The target is the ribonuclease VapC from Hyphomicrobiales.

Target sequence: MYLDASAIVAILSNEDDAGYLLAKLEKTKSPIYYSSLTMFEAVISLARRLANKQVGSQAPIPTETIDMAQAHVEKFMSELGAREMAISGATHRRAIEAARIYGKFVAHPARLNLGDCFAYACAQEYRLPLLFKGDDFPKTDIELA

Starting minibinder sequence: SSSAESVDAAIAALERAVEELEAAGGGSEEEIAEMRKLIRLLRALPKGRSLSLKDYAPVFQAEIVLEFHRRRLR

A model of the two together, with the target as the first chain:
Amino acid sequence: MYLDASAIVAILSNEDDAGYLLAKLEKTKSPIYYSSLTMFEAVISLARRLANKQVGSQAPIPTETIDMAQAHVEKFMSELGAREMAISGATHRRAIEAARIYGKFVAHPARLNLGDCFAYACAQEYRLPLLFKGDDFPKTDIELA
Amino acid sequence: SSSAESVDAAIAALERAVEELEAAGGGSEEEIAEMRKLIRLLRALPKGRSLSLKDYAPVFQAEIVLEFHRRRLR
Repeated sequence: MYLDASAIVAILSNEDDAGYLLAKLEKTKSPIYYSSLTMFEAVISLARRLANKQVGSQAPIPTETIDMAQAHVEKFMSELGAREMAISGATHRRAIEAARIYGKFVAHPARLNLGDCFAYACAQEYRLPLLFKGDDFPKTDIELA
Repeated sequence: SSSAESVDAAIAALERAVEELEAAGGGSEEEIAEMRKLIRLLRALPKGRSLSLKDYAPVFQAEIVLEFHRRRLR
């Protein structure tokens, strides 16, 4: 199973579907995978949510908030026993192909951004089902977890 | 420590954090409401069995909220 940053943030923010996402992780018999970009996006997205409560959505994220978000994301991934996949030349080529077909850059209804294209590419490279939150990936041909 | 001990520790820490924020007389009313919601969710967790991963969402959020509170006091 490939774990997208959107699912990590939903879980750590206790969004309404956090229990559903955790149930999917608990049920899987396959290893849980992520990439370095997954970590970057999850950390920055969580830090933005935490900073919105303190300084508002228009203010810069404080550096200490990023440090705290990173520690919590890393702890969560470690507790899951999640494994980091490498991003290689094959990965970036698949990510560019995803951007060409499904990308926000070409106005496709899936509206995949940079991170989504790499999540798509990583999951596709090893034929992993993708665990995520939101409306974008269902509009692609990726296997959903 | 066991999942029951971890939950009890989180509840106790949230209760102390609420007391600290109330004593400050603060514009932390939204933060206090969030902490009280987490206390209710944690108290509602099953007691007669081991917690499953899906039960841990309020535990993860409580740890984050408590660390945020603690760092702000520094």

All structures and binding changes described here are computed predictions, not laboratory measurements.

## Mutant 1: L53R and K54F

What L53R and K54F do to predicted binding is weaken it. In the binder's third helix, Leu53 packs against target Leu22, Leu25 and Glu26, with a backbone hydrogen bond to Glu26, while Lys54 lies against target Leu22 and Ala23. The mutant cannot be placed reliably on the target. A charged arginine may suit these leucines poorly, but either edit could be responsible. The starting design remains the current lead.

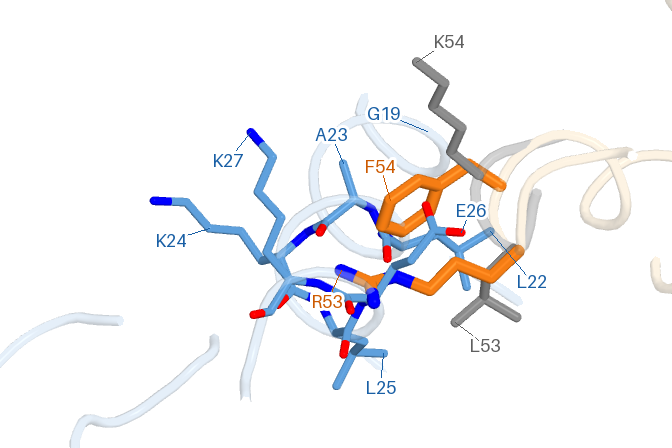
L53R and K54F overlaid on the earlier pose near target Leu22, Ala23, Leu25 and Glu26, with old side chains gray, new ones orange and target residues blue. Each close-up shows one of several predicted models, with close polar atoms joined by dashes; the text goes by what most predictions agree on, which may be fewer bonds.

## Mutant 2: I64Q

The I64Q change seems to hurt predicted binding. Binder Ile64, also in the third helix, rests against target Leu12, Leu50 and His72. With glutamine there, no dependable binding arrangement emerges, plausibly because a polar amide is costly to bury against leucines. Isoleucine stays.

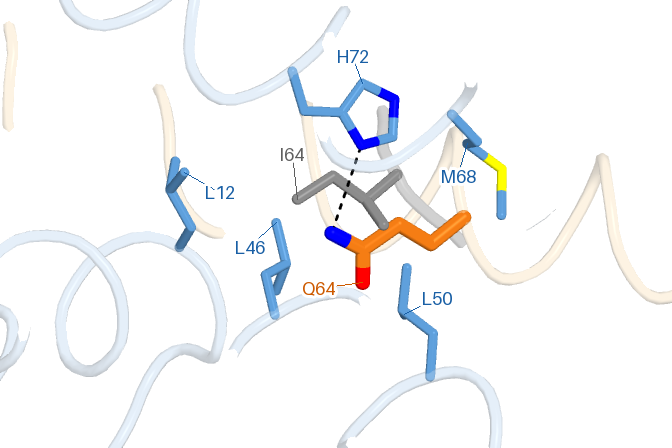
I64Q among target Leu12, Leu50 and His72.

## Mutant 3: F60V

With F60V applied, binding to the target is predicted to be reduced. Binder Phe60, one helical turn from Ile64, spreads its ring over a hydrophobic patch formed by target Ile11, Leu12, Leu22 and Phe76. The mutant's placement is uncertain, but valine is probably too short to span this patch. Phenylalanine is retained.

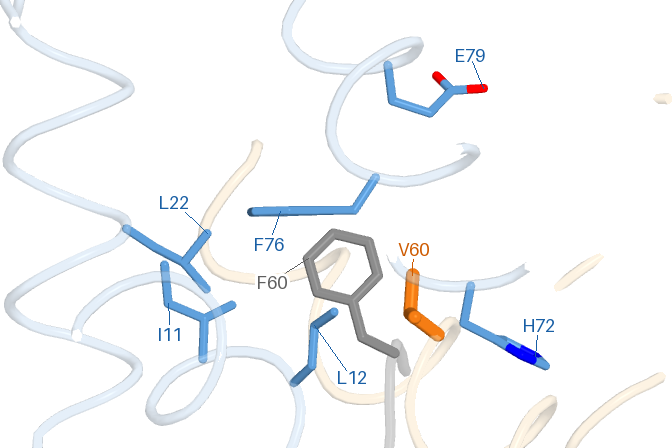
F60V beside target Ile11, Leu12, Leu22 and Phe76.

## Mutant 4: Q61G

The predicted effect of Q61G is to weaken binding. Binder Gln61 lies against Asn14 in a target loop and hydrogen-bonds to it, whereas the mutant has no well-defined pose. Glycine removes the side chain and tends to destabilize helices, and either effect could matter. The edit is dropped.

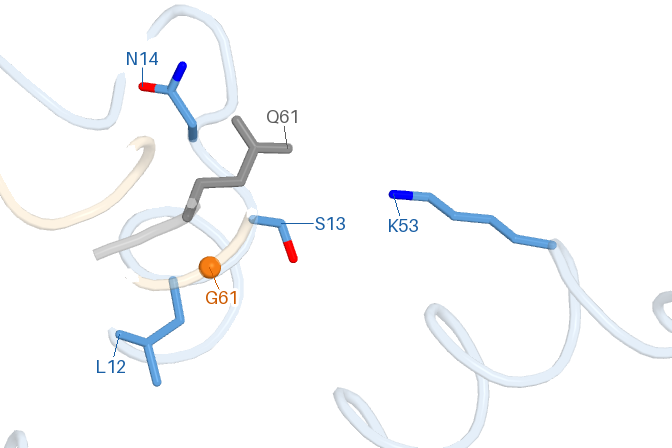
Q61G overlaid on the earlier pose near target Leu12, Ser13 and Asn14.

## Mutant 5: L53K and P58S

The L53K and P58S pair seems to harm modelled binding. Binder Leu53 normally meets target Leu22, Leu25 and Glu26, while Pro58, in the same binder helix, only grazes target Asn14. The new contacts cannot be assigned with confidence. Lost hydrophobic packing at position 53 is a reasonable suspect, although its effect cannot be separated from that of the serine. Neither edit is kept.

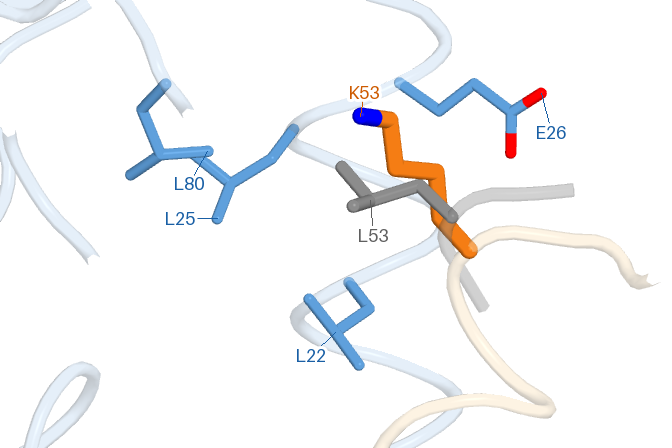
L53K near target Leu22, Leu25 and Glu26.

## Mutant 6: Q61H

With Q61H applied, binding is predicted to be greatly enhanced. Where binder Gln61 engages only target Asn14, His61 packs along target Leu12, Ser13 and Asn14, and its hydrogen bond goes to the backbone of Leu12 instead. Histidine offers a flat ring that also carries polar nitrogens, a combination that appears to suit this spot where a target helix gives way to a loop. This mutant becomes the current lead.

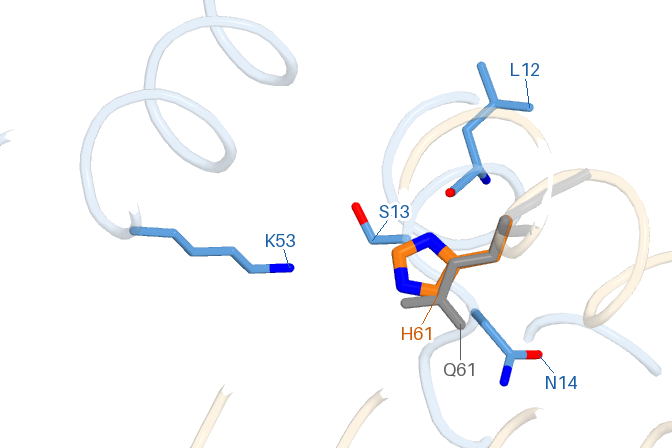
Q61H beside target Leu12, Ser13 and Asn14.

## Mutant 7: F60L

What F60L does to computed binding is weaken it. In the current lead, binder Phe60 touches target Leu12, Leu22 and Phe76; leucine keeps Leu12 and Phe76 but loses Leu22. Together with F60V, this suggests that hydrophobicity alone is insufficient and that the reach of the aromatic ring matters. Phe60 stays.

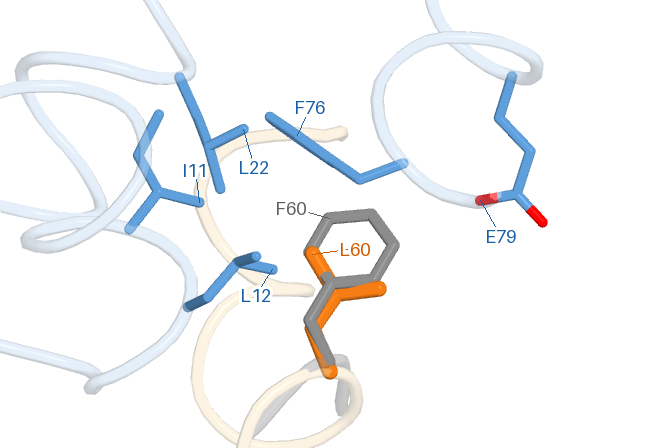
F60L among target Leu12, Leu22 and Phe76.

## Mutant 8: L53Y and R71E

The L53Y and R71E changes appear to hurt predicted binding. Binder Tyr53 still packs against target Leu22 and Glu26 and now reaches Leu80, but the backbone hydrogen bond to Glu26 is gone. Near the far end of the helix, binder Arg71 leans on target Met68, whereas Glu71 finds no lasting partner. Either loss might outweigh the added contact, and the current lead is unchanged.

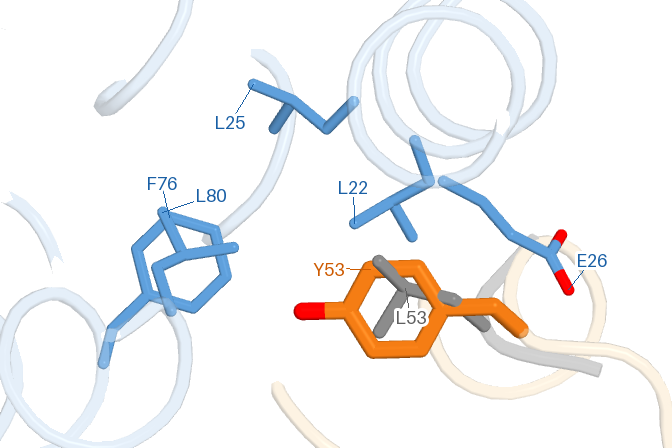
L53Y near target Leu22, Glu26 and Leu80.

## Mutant 9: L53K and A57S

With L53K and A57S in place, binding is expected to be reduced. Binder Lys53 still touches target Glu26 but gives up the backbone hydrogen bond and the packing against target Leu22. Binder Ser57 trades alanine's contact with target Ala18 for packing against Asn14 and hydrogen bonds to Asn14 and the Ile11 backbone. Binder Pro58 and Phe60 also gain contacts with target Asn14 and Ile11, respectively.

More contacts therefore need not mean a better design. The losses at position 53 may dominate, though neither edit is tested alone. Both are dropped.

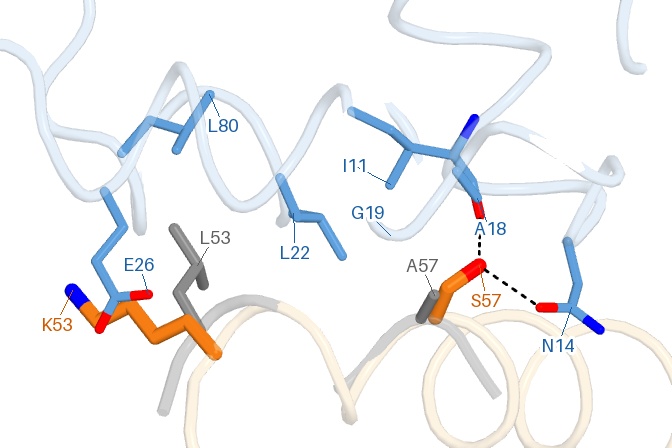
A57S and L53K near target Ile11, Asn14, Ala18, Leu22 and Glu26.

## Mutant 10: H61I

The modelled effect of H61I is to weaken binding severely. Binder His61 fits along target Leu12, Ser13 and Asn14, but the mutant settles into no trustworthy pose. Isoleucine's branched, nonpolar side chain cannot hydrogen-bond to the target backbone. Like the glycine result, this points to a need for a side chain that both packs and hydrogen-bonds. His61 is retained.

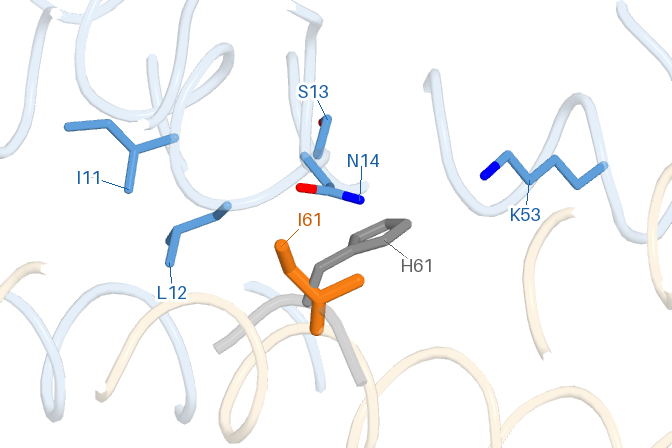
H61I beside target Leu12, Ser13 and Asn14.

## Mutant 11: S52A and F68Q

The S52A and F68Q changes seem to help predicted binding. Binder position 52, in a loop, only brushes target Glu26 as either serine or alanine. In the third helix, binder Gln68 preserves phenylalanine's packing against target Leu50, Gln54 and Met68 and adds a hydrogen bond to the Leu50 backbone. An amide plausibly suits this partly polar surface, although a contribution from S52A cannot be excluded. Both edits join Q61H in the current lead.

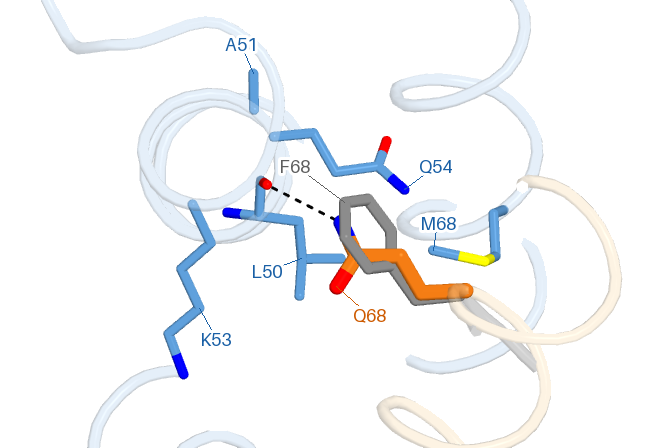
F68Q among target Leu50, Gln54 and Met68.

## Mutant 12: A57D

With A57D applied, predicted binding is sharply reduced. Binder Ala57, in the third helix, sits against target Ala18, and the aspartate mutant has no reliable placement. A site that accommodates a methyl group may lack the room or the access to water that a carboxylate needs. Alanine stays.

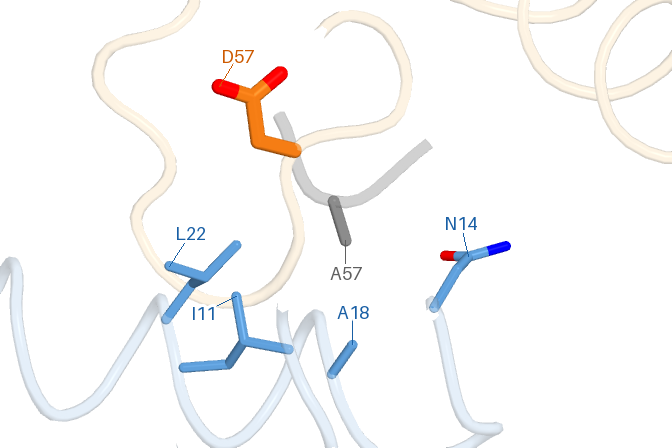
A57D overlaid on the earlier pose near target Ile11, Asn14, Ala18 and Leu22.

## Mutant 13: E63Q

What E63Q does to predicted binding is leave it about as it is. Binder Glu63, in the third helix, forms a salt bridge with target Lys75, while neutral Gln63 only skims target His72 and Lys75. The bridge apparently contributes little, perhaps because water competes for both charges. The current lead keeps Glu63.

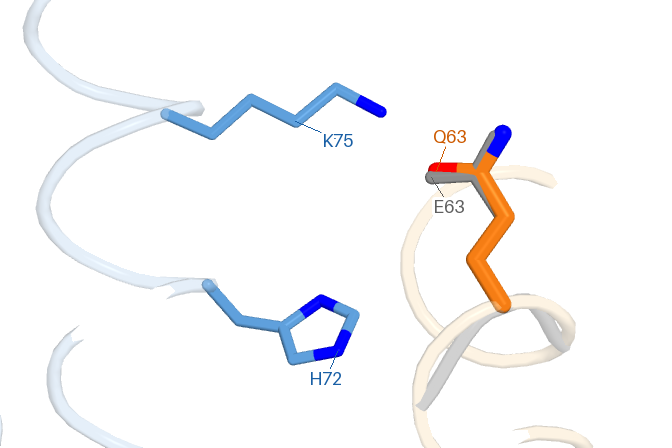
E63Q near target His72 and Lys75.

## Mutant 14: I64A

The I64A change seems to hurt modelled binding badly. Binder Ala64 retains contact with target Leu50, loses Leu12 and His72, and makes a backbone hydrogen bond to target Gln54. The whole pose shifts: binder Leu53 leaves target Leu22 and Glu26 for Leu80, and binder Tyr56 comes against target Lys75 and Phe76. The bulk of Ile64 thus appears to help seat the helix, and it is retained.

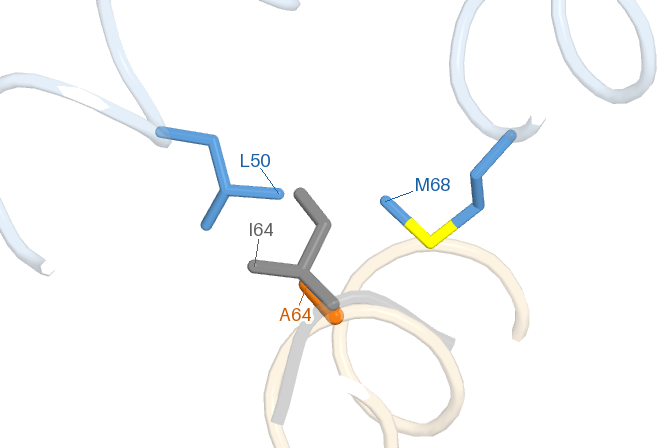
I64A near target Leu50 and Met68, with the old binder overlaid on the new pose.

## Mutant 15: Y56M

With Y56M applied, binding is predicted to be enhanced. At this position in the binder's third helix, tyrosine and methionine alike make only glancing contact with target Leu22, so their own contacts do not explain the gain. Binder Leu53 regains its packing against target Leu25, which may indicate an indirect effect. Y56M is carried into the current lead.

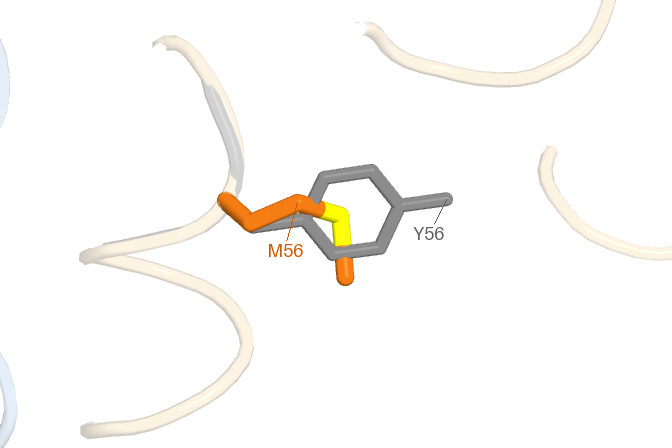
Y56M, with no target residue close enough to be drawn.

## Mutant 16: E63Q

The computed effect of E63Q, now alongside Met56, is to leave binding essentially unchanged. The salt bridge from binder Glu63 to target Lys75 again gives way to faint contact with target His72 and Lys75, supporting the inference that this charge pair is dispensable. The edit is not adopted.

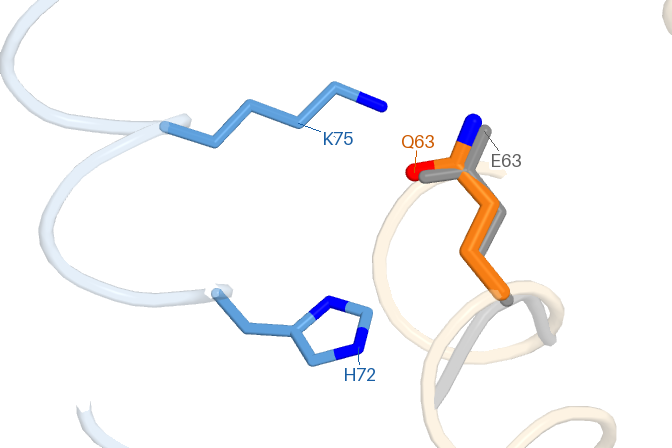
E63Q beside target His72 and Lys75.

## Mutant 17: S28D

The S28D change seems to do next to nothing to predicted binding. Binder position 28 lies in a loop, where neither serine nor aspartate makes persistent contact with the target, so the added charge probably has little to act on. The current lead keeps Ser28.

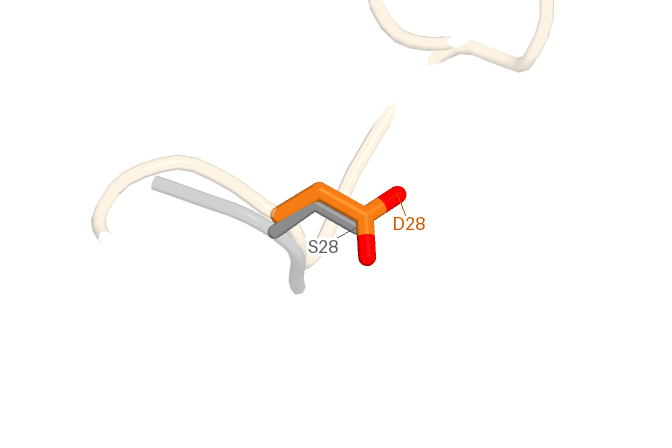
S28D, with no target residue near enough to be shown.

## Mutant 18: I64S

With I64S applied, binding is expected to be greatly reduced. Binder Ile64 packs against target Leu12, Leu50 and His72, whereas the serine mutant yields no credible pose. Serine is small like alanine and polar like glutamine, and all three results suggest that this site needs nonpolar bulk. The edit is discarded.

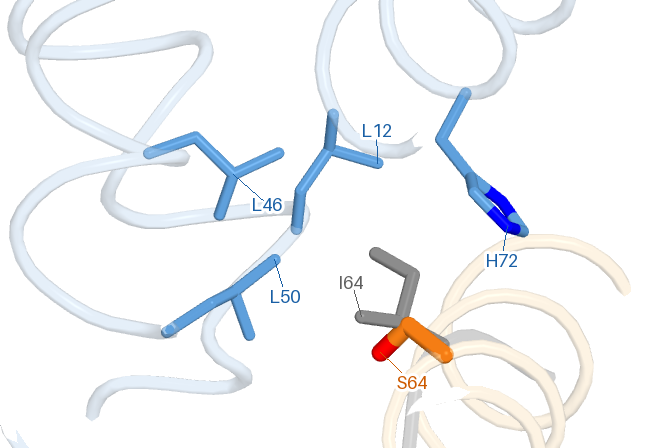
I64S overlaid on the earlier pose near target Leu12, Leu50 and His72.

## Mutant 19: K54N and M56W

What K54N and M56W do to predicted binding is weaken it greatly. Binder Lys54 touches only target Ala23 in the current lead, and Asn54 adds target Gly19 and Leu22. Binder Trp56 makes no sustained contact, where methionine grazes target Leu22. Elsewhere, binder Gln68 gains a backbone hydrogen bond to target Gln54, but binder Leu53 and Phe60 lose target Leu25 and Ile11, respectively. That lost hydrophobic packing may explain the decline, which cannot be assigned to either edit alone. Neither is kept.

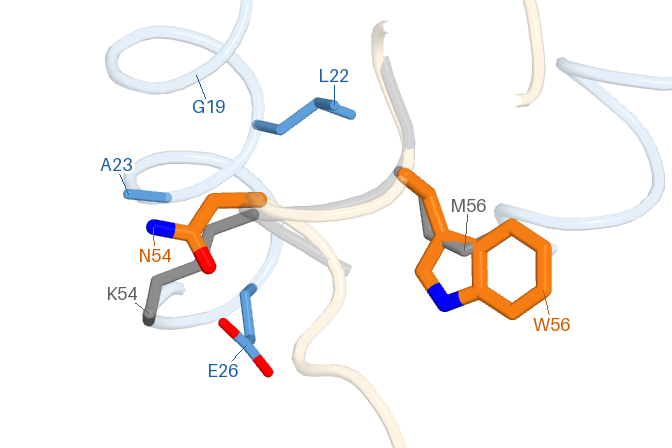
K54N and M56W with target Gly19, Leu22, Ala23 and Glu26.

## The resulting design

The best design overall is mutant 15, which carries S52A, Y56M, Q61H and F68Q. It is predicted to bind far better than the starting design, and its interface is modelled with confidence.

Final sequence: SSSAESVDAAIAALERAVEELEAAGGGSEEEIAEMRKLIRLLRALPKGRSLALKDMAPVFHAEIVLEQHRRRLR

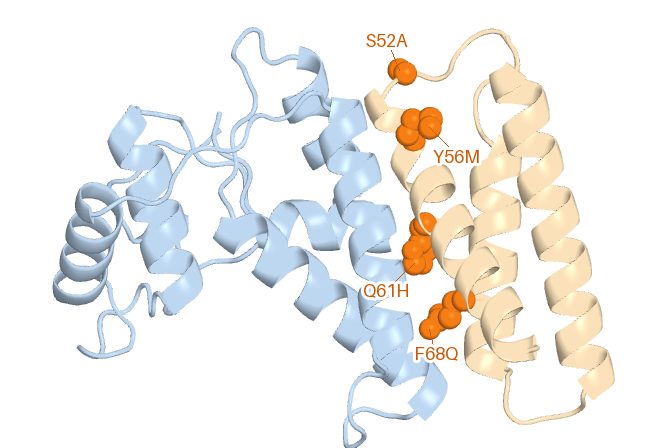
The final complex, with the target pale blue, the binder pale orange and the side chains changed by S52A, Y56M, Q61H and F68Q as orange spheres.

## What the target wants from a binder

The predictions favor an interface carried by the binder's third helix, with a hydrophobic center. Binder position 60 does best with phenylalanine spanning target Ile11, Leu12, Leu22 and Phe76, and position 64 with isoleucine against target Leu12, Leu50 and His72. Leucine appears suited to binder position 53, beside target Leu22, Leu25 and Glu26, although every replacement there comes with a second edit.

Around this center, the predictions favor side chains that pack while hydrogen-bonding to the target backbone. The clearest case is binder His61 at target Leu12; binder Gln68 at target Leu50, introduced together with Ala52, is a probable second. Binder position 57 does best with a small, uncharged alanine, and position 56 prefers methionine to tyrosine for reasons that remain unclear. The salt bridge from binder Glu63 to target Lys75 appears optional, while that from binder Glu34 to target Lys53 is untested.

In the binder, the predictions argue against smaller aliphatic residues at position 60, small or polar ones at 64, glycine or isoleucine at 61, aspartate at 57 and, more tentatively, positive charge or tyrosine at 53.